Q: The target is a MarR family DNA-binding transcriptional regulator from Propionispira.

Target sequence: MEYVDRKELSARFIDSFHAFNSNFFQKINYPIAANHWISLCILDSYGPLTATALGNHLSISKQQVLQIINKLCKDGYISRQTALSDRRYKNITLTEKGHKIIMNEIRLLTLVFENKIDILTDLELTKFDEAIKTFVPLFEKIYIINKEPT

Starting minibinder: SVEGARRAFLQFFFAFNIIFKENEDSDDDDLISQLLRLLNIFLKKLKHKFGDDKDEETKRKVRLYAFFMFFFYFAFVEFRRR

Predicted structure:
Amino acid sequence: MEYVDRKELSARFIDSFHAFNSNFFQKINYPIAANHWISLCILDSYGPLTATALGNHLSISKQQVLQIINKLCKDGYISRQTALSDRRYKNITLTEKGHKIIMNEIRLLTLVFENKIDILTDLELTKFDEAIKTFVPLFEKIYIINKEPT
Amino acid sequence: SVEGARRAFLQFFFAFNIIFKENEDSDDDDLISQLLRLLNIFLKKLKHKFGDDKDEETKRKVRLYAFFMFFFYFAFVEFRRR
Repeated sequence: MEYVDRKELSARFIDSFHAFNSNFFQKINYPIAANHWISLCILDSYGPLTATALGNHLSISKQQVLQIINKLCKDGYISRQTALSDRRYKNITLTEKGHKIIMNEIRLLTLVFENKIDILTDLELTKFDEAIKTFVPLFEKIYIINKEPT
Repeated sequence: SVEGARRAFLQFFFAFNIIFKENEDSDDDDLISQLLRLLNIFLKKLKHKFGDDKDEETKRKVRLYAFFMFFFYFAFVEFRRR
């Protein structure tokens, strides 16, 4: 068993993570603009929001938020509901179609991974699986070391 | 839930890759700024949705996924500097 250089290990981990992302996930077809996707994810997490609140979460201009809302409404991903006062406040909510596209992302990423591992031989798959089984518990141990007295 | 935390992380991954594709031609400062914005949005989302969960498995996964989001961002920034 040889000693491990901590700085080289850190660099190797970071390079592996970036290589995985650059080569694995960039092949996914993205039919939606980034700020549109992020808006749907914010609404998924926070529930109904005004246009102002959504813009604050996104850190973009009011004009950009309104353009995003108009497009997402037109495409059926969100709906606009006028508040009882009906003046300046409208709640933006996800539709069923909006919820569905959010849920589909997990399926897409899983399919991409499955297609990529088809390149590996059975021996290589076994080695890969063993590496994952070793990596995950060790990584969780490192992360949990952030102690606070309970 | 653990599944909820995993979903939030995968949503982050998906958004990260969209931003990268949309900004292939941008200079690094603009791309890095957009990815930092994304990181902040999703860390707040993760904390909001799962920050008060009493389930130890969920709390551990939230910490793990937050750590992955940080690492993913910093690994990208460090790689671009090379």

A: All structures and effects on binding here are computed predictions, untested by experiment.

Q: The first trial swaps the binder's phenylalanine 71 to tyrosine, in helix 3 against target Phe13. What happens?

A: It scores level with the parent and is not kept. Tyr71 adds hydrogen bonds to target Ser16 and the Phe17 backbone, but neighboring contacts rearrange, perhaps offsetting them.

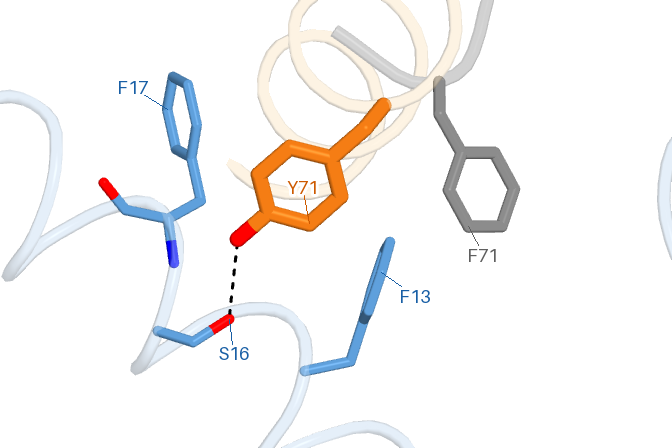
Phenylalanine 71 to tyrosine near target Phe13, Ser16 and Phe17, with the old side chain gray, the new orange and target residues blue. The close-ups each come from a single predicted structure, whose polar contacts are dashed; a bond that most other predictions lack is treated as absent in the text.

Q: What about phenylalanine 14 to glutamate, glutamate 22 to tyrosine and phenylalanine 67 to leucine? On the target, Phe14 touches Ile28, Tyr30, Trp37 and Glu105, Glu22 hydrogen-bonds to the Ala34 backbone, and Phe67 meets Phe139 and Tyr143.

A: This scores far below the parent, with no reliably placed complex. A charge in Phe14's largely hydrophobic site is a plausible cause, but the swaps cannot be separated.

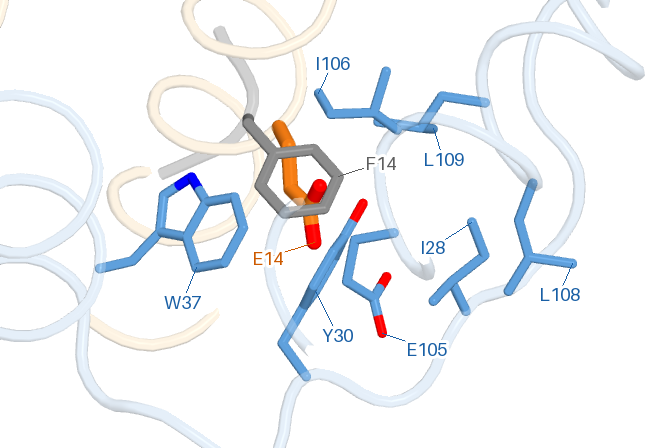
Phenylalanine 14 to glutamate near target Ile28, Tyr30, Trp37 and Glu105.

Q: Helix 3 takes phenylalanine 67 to tyrosine, phenylalanine 70 to arginine and phenylalanine 74 to alanine. Only Phe67 consistently touches the target, at Phe139 and Tyr143.

A: The trio scores above the parent and replaces it. Tyr67 keeps both partners, while Arg70 and Ala74 have no lasting ones. Shedding unused hydrophobic rings may help, though the contacts don't explain the gain.

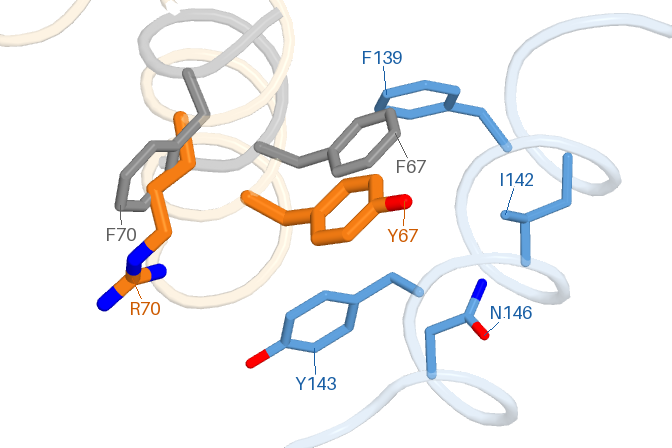
Phenylalanine 67 to tyrosine and phenylalanine 70 to arginine near target Phe139 and Tyr143.

Q: And phenylalanine 14 to aspartate alone? This helix 1 ring lies against target Ile28, Tyr30, Trp37, Glu105 and Leu109.

A: The score falls far below the parent's, and the binder's placement becomes uncertain. Both acids tried here probably leave a hydrophobic site unfilled while bringing negative charge near target Glu105.

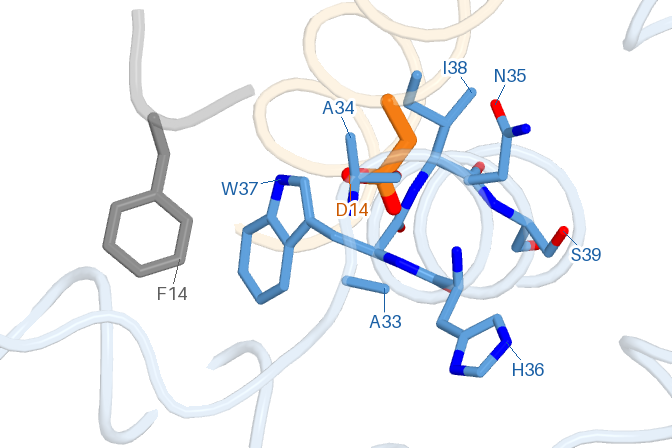
Phenylalanine 14 to aspartate, laid onto the earlier design's pose, near target Ala34, Trp37 and Ile38.

Q: How does phenylalanine 68 to leucine fare, in helix 3 against target Phe17 and Phe139?

A: It ties with the parent, which stays. Leu68 touches only Phe139, so a smaller hydrophobic residue seems sufficient.

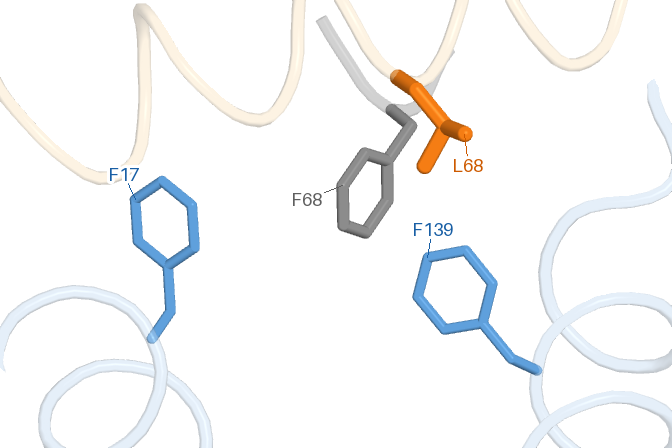
Phenylalanine 68 to leucine near target Phe17 and Phe139.

Q: Next is phenylalanine 20 to leucine, where helix 1 rests on target Gln26.

A: It scores above the parent and is carried forward. Leu20 only grazes target Asn21 and Gln26, but binder Asn17 gains hydrogen bonds to Gln26. Removing the ring may give that polar pair room.

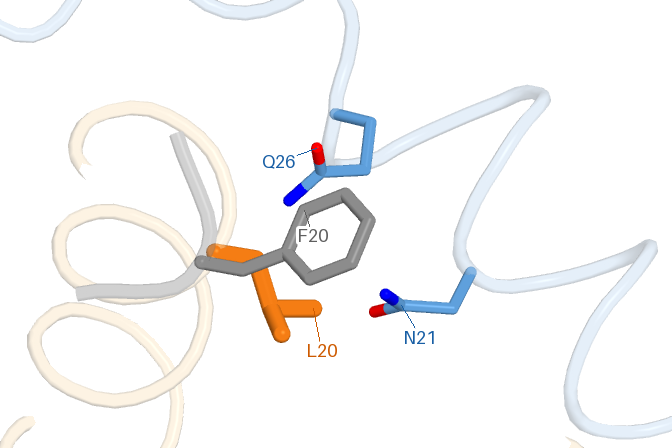
Phenylalanine 20 to leucine near target Asn21 and Gln26.

Q: What comes of phenylalanine 79 to tryptophan, late in helix 3 against target His18?

A: The score is essentially unchanged, and the parent stays. Trp79 also reaches target Ile14, but extra contact at this edge apparently adds little.

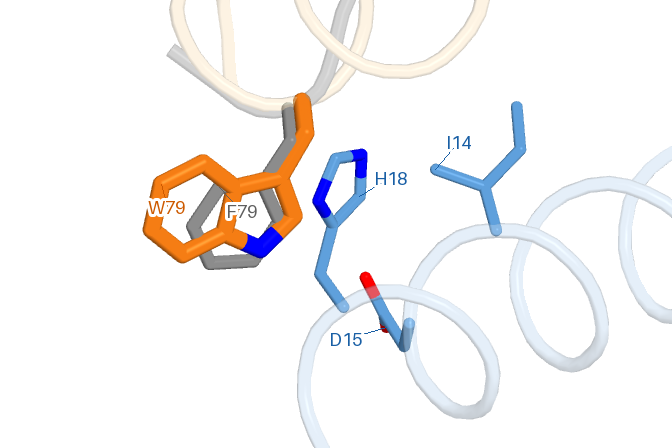
Phenylalanine 79 to tryptophan near target Ile14, Asp15 and His18.

Q: In helix 2, phenylalanine 42 to histidine changes a residue touching target Ile38 and Cys41.

A: That lands far below the parent. The binder shifts, leaving His42 just brushing target Ser45. Binder Gln11 loses its packing on target Trp37, and binder Arg37 its hydrogen bonds to target Asn35 and Leu58. The smaller, more polar ring probably cannot seat the helix.

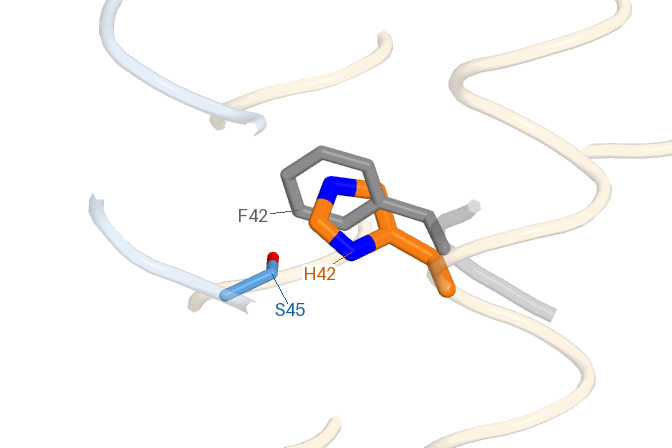
Phenylalanine 42 to histidine near target Ser45, with the old binder laid onto the new pose.

Q: Consider glutamine 11 to aspartate, lysine 49 to valine and arginine 60 to isoleucine. On the target, Gln11 touches Cys41 and hydrogen-bonds with Trp37 and Asp44, Lys49 skims Asp44 and Ser45, and Arg60 forms a salt bridge with Glu140.

A: Together they score below the parent. Asp11 loses the Asp44 bond and sits near the like charge of target Glu105, Ile60 cannot form the salt bridge, and Val49 hardly makes contact. Poorer charge matching is likely, though no swap is isolated.

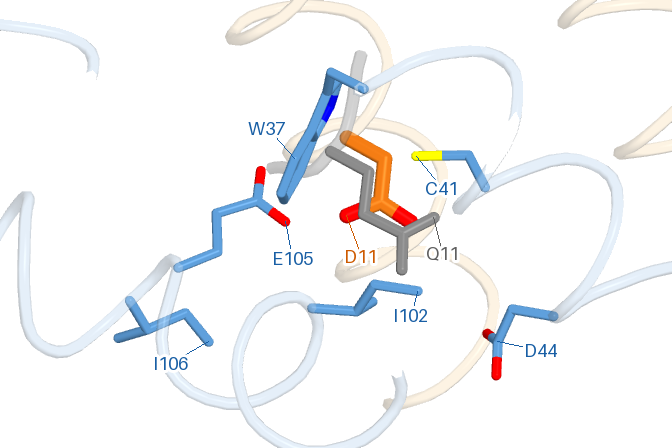
Glutamine 11 to aspartate near target Trp37, Cys41, Asp44 and Glu105.

Q: What about glutamate 78 to leucine, in helix 3 against target Ile14?

A: It scores about even, so Glu78 remains. Leu78 touches the same isoleucine, suggesting this peripheral contact needs no fully hydrophobic partner.

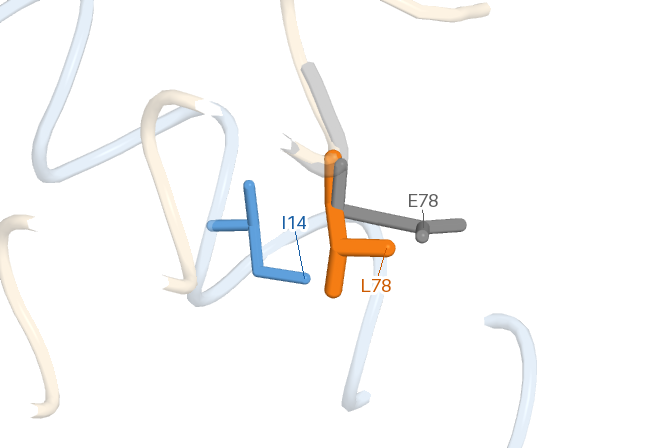
Glutamate 78 to leucine near target Ile14.

Q: Now come phenylalanine 68 to leucine, phenylalanine 72 to serine and phenylalanine 79 to tryptophan. These touch target Phe139, Phe17 and His18, respectively.

A: The combination matches the parent without replacing it. Each keeps its partner, even small Ser72. Binder Phe13 and Ala75 gain contact with target Phe17, possibly compensating for the lost ring.

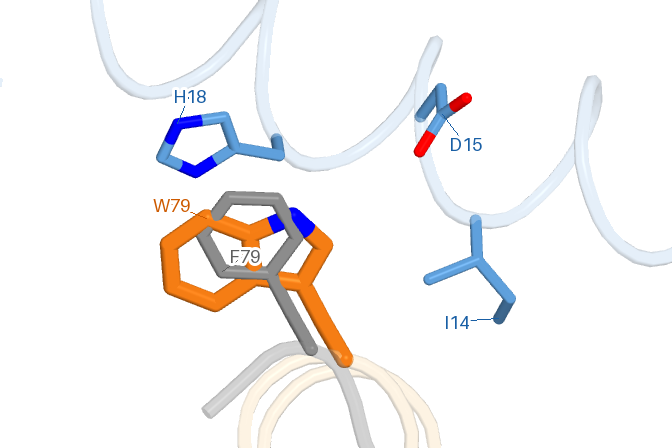
Phenylalanine 79 to tryptophan near target Ile14, Asp15 and His18.

Q: And phenylalanine 42 to leucine, leucine 64 to valine and phenylalanine 79 to leucine? On the target, Phe42 meets Ile38 and Cys41, Leu64 meets Glu140 and Ile144, and Phe79 meets His18.

A: This trial scores far below the parent. The binder shifts, with Leu42 scarcely reaching target Ser45, Val64 moving to target Tyr143 and Leu79 staying on His18. Binder Gln11 and Arg37 lose the same contacts as with His42. That points to position 42 needing a large nonpolar ring, although the other swaps may contribute.

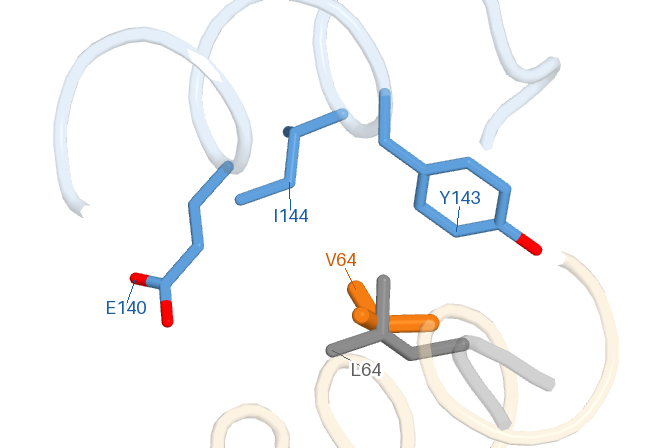
Leucine 64 to valine near target Glu140, Tyr143 and Ile144.

Q: Lysine 45 to methionine is in helix 2. The lysine touches target Cys41, Ser45 and Tyr46, hydrogen-bonding to Ser45.

A: Scoring above the parent, it becomes the new one. Met45 lies against target Cys41, Ile42 and Ser45. An uncharged, flexible chain probably suits this fairly nonpolar patch, despite the lost hydrogen bond and a lost salt bridge between binder Arg7 and target Asp44.

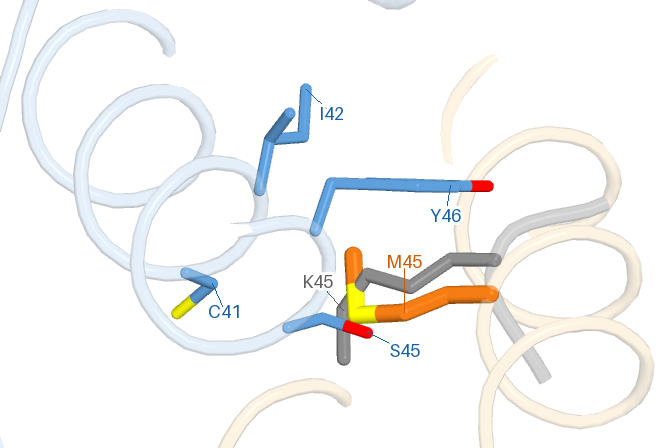
Lysine 45 to methionine near target Cys41, Ile42, Ser45 and Tyr46.

Q: What does aspartate 25 to asparagine do, in a loop without lasting target contact?

A: It scores alongside the parent and is left behind. Asn25 also has no partner, so this charge seems unimportant.

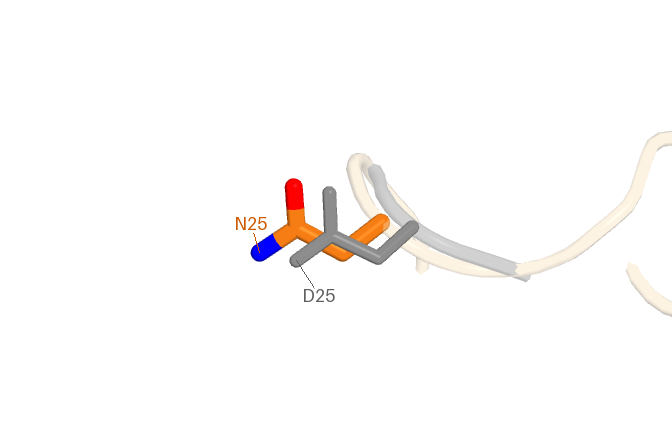
Aspartate 25 to asparagine, with no target residue close enough to draw.

Q: And aspartate 53 to glutamate, another loop position with no regular target partner?

A: The result is a tie, and Asp53 stays. Glu53 is likewise unengaged. Binder Arg7 regains its salt bridge to target Asp44, without evident benefit.

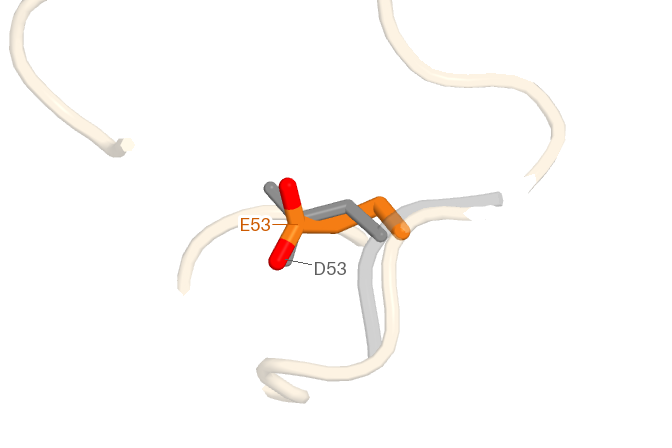
Aspartate 53 to glutamate, with no target residue close enough to draw.

Q: Tyrosine 67 to phenylalanine reverses an earlier swap, against target Phe139 and Tyr143.

A: It scores on a par with the parent, which keeps Tyr67. Both contacts survive, so the hydroxyl looks dispensable. The earlier gain may therefore owe more to positions 70 and 74.

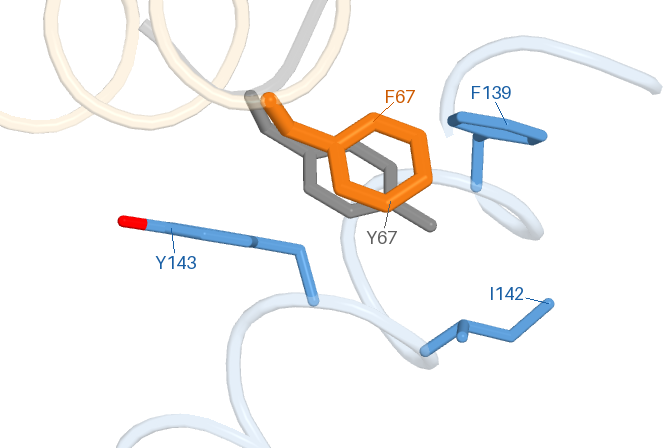
Tyrosine 67 to phenylalanine near target Phe139, Ile142 and Tyr143.

Q: How about asparagine 17 to tyrosine, leucine 20 to tyrosine and alanine 75 to isoleucine? Asn17 hydrogen-bonds to target Asn21 and Gln26 and touches Phe25 and Tyr30. Leu20 meets target Gln26, and Ala75 has a backbone hydrogen bond with target His18.

A: The set scores below the parent. Tyr17 lies against target Phe25, Ile28 and Tyr30, trading its old hydrogen bonds for one to the Ile28 backbone. Tyr20 loses steady contact, while Ile75 meets target Ile14 and Phe17. Added bulk may disrupt the polar network, but the blame cannot be divided.

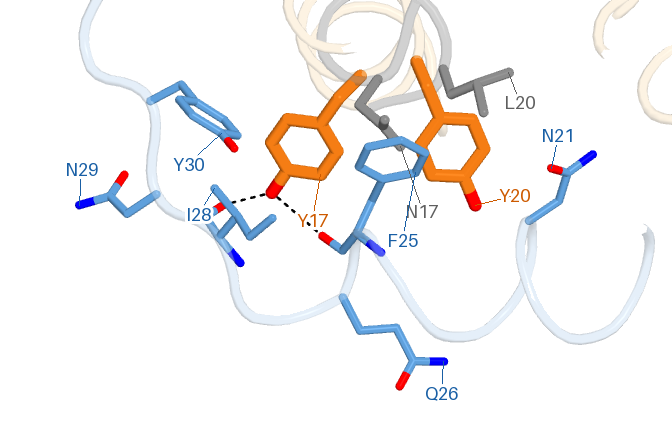
Asparagine 17 to tyrosine and leucine 20 to tyrosine near target Asn21, Phe25, Gln26 and Tyr30.

Q: What does phenylalanine 79 to tryptophan do on this parent, where the ring still meets target His18?

A: Again the scores are level, and Phe79 stays. Trp79 adds target Ile14, but either ring seems adequate.

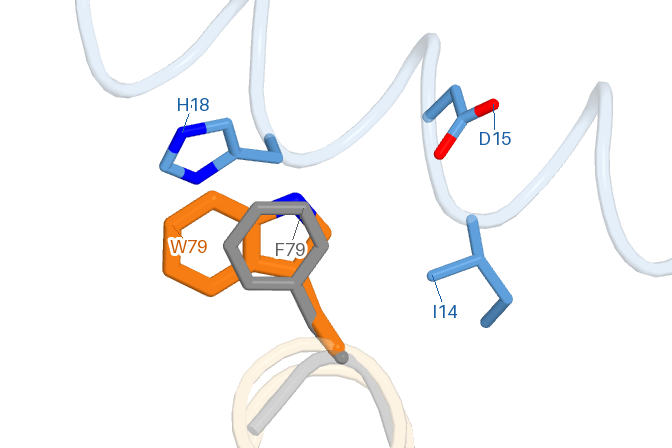
Phenylalanine 79 to tryptophan near target Ile14, Asp15 and His18.

Q: And aspartate 30 to glutamate, in helix 2 without steady target contact?

A: It scores neither above nor below the parent and is not adopted. Glu30 keeps the charge and finds no partner, which probably explains the tie.

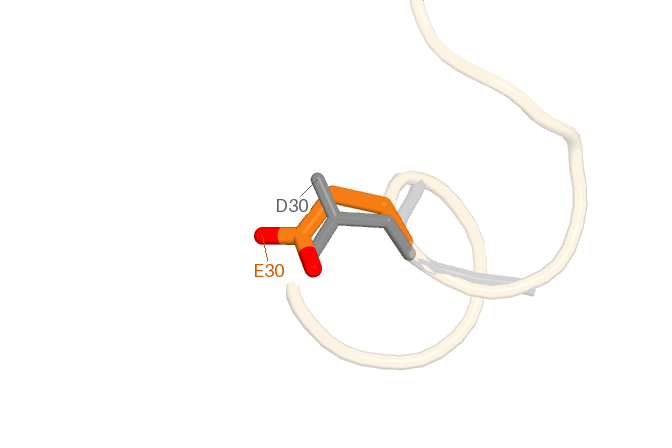
Aspartate 30 to glutamate, with no target residue close enough to draw.

Q: Which design is best overall?

A: The one carrying Leu20, Met45, Tyr67, Arg70 and Ala74. It scores far above the start, with a confidently predicted interface.

Final sequence: SVEGARRAFLQFFFAFNIILKENEDSDDDDLISQLLRLLNIFLKMLKHKFGDDKDEETKRKVRLYAYFMRFFYAAFVEFRRR

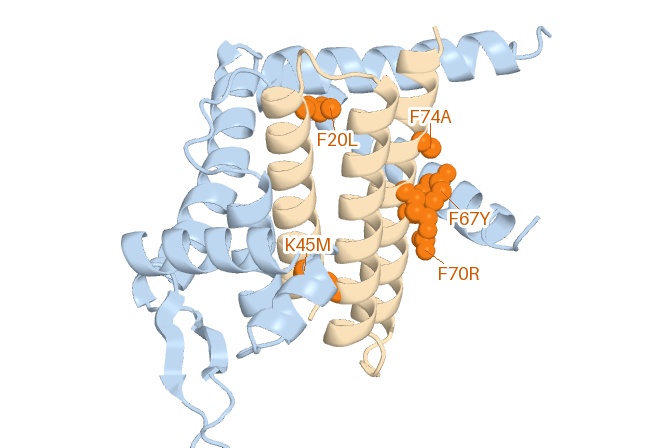
The final complex, with the target pale blue, the binder pale orange and side chains differing from the start as orange spheres.

Q: What does this target want from a binder?

A: The predictions favor two large nonpolar rings as anchors: binder Phe14 against target Tyr30, Trp37 and Leu109, and binder Phe42 beside target Cys41. Nearby, they favor methionine over lysine at binder position 45.

They also favor leucine over phenylalanine at binder position 20, next to Asn17 and its hydrogen bonds with target Asn21 and Gln26. Less certainly, they support keeping binder Gln11 and Arg60 opposite target Asp44 and Glu140, and dropping the unused rings at 70 and 74.

The binder's helix 3 is more forgiving. Either phenylalanine or tyrosine serves at 67 and 71, leucine suffices at 68, and tryptophan adds nothing evident at 79. The changes to avoid are acids at 14, smaller side chains at 42 and, more tentatively, negative charge at 11 and extra bulk at 17 and 20.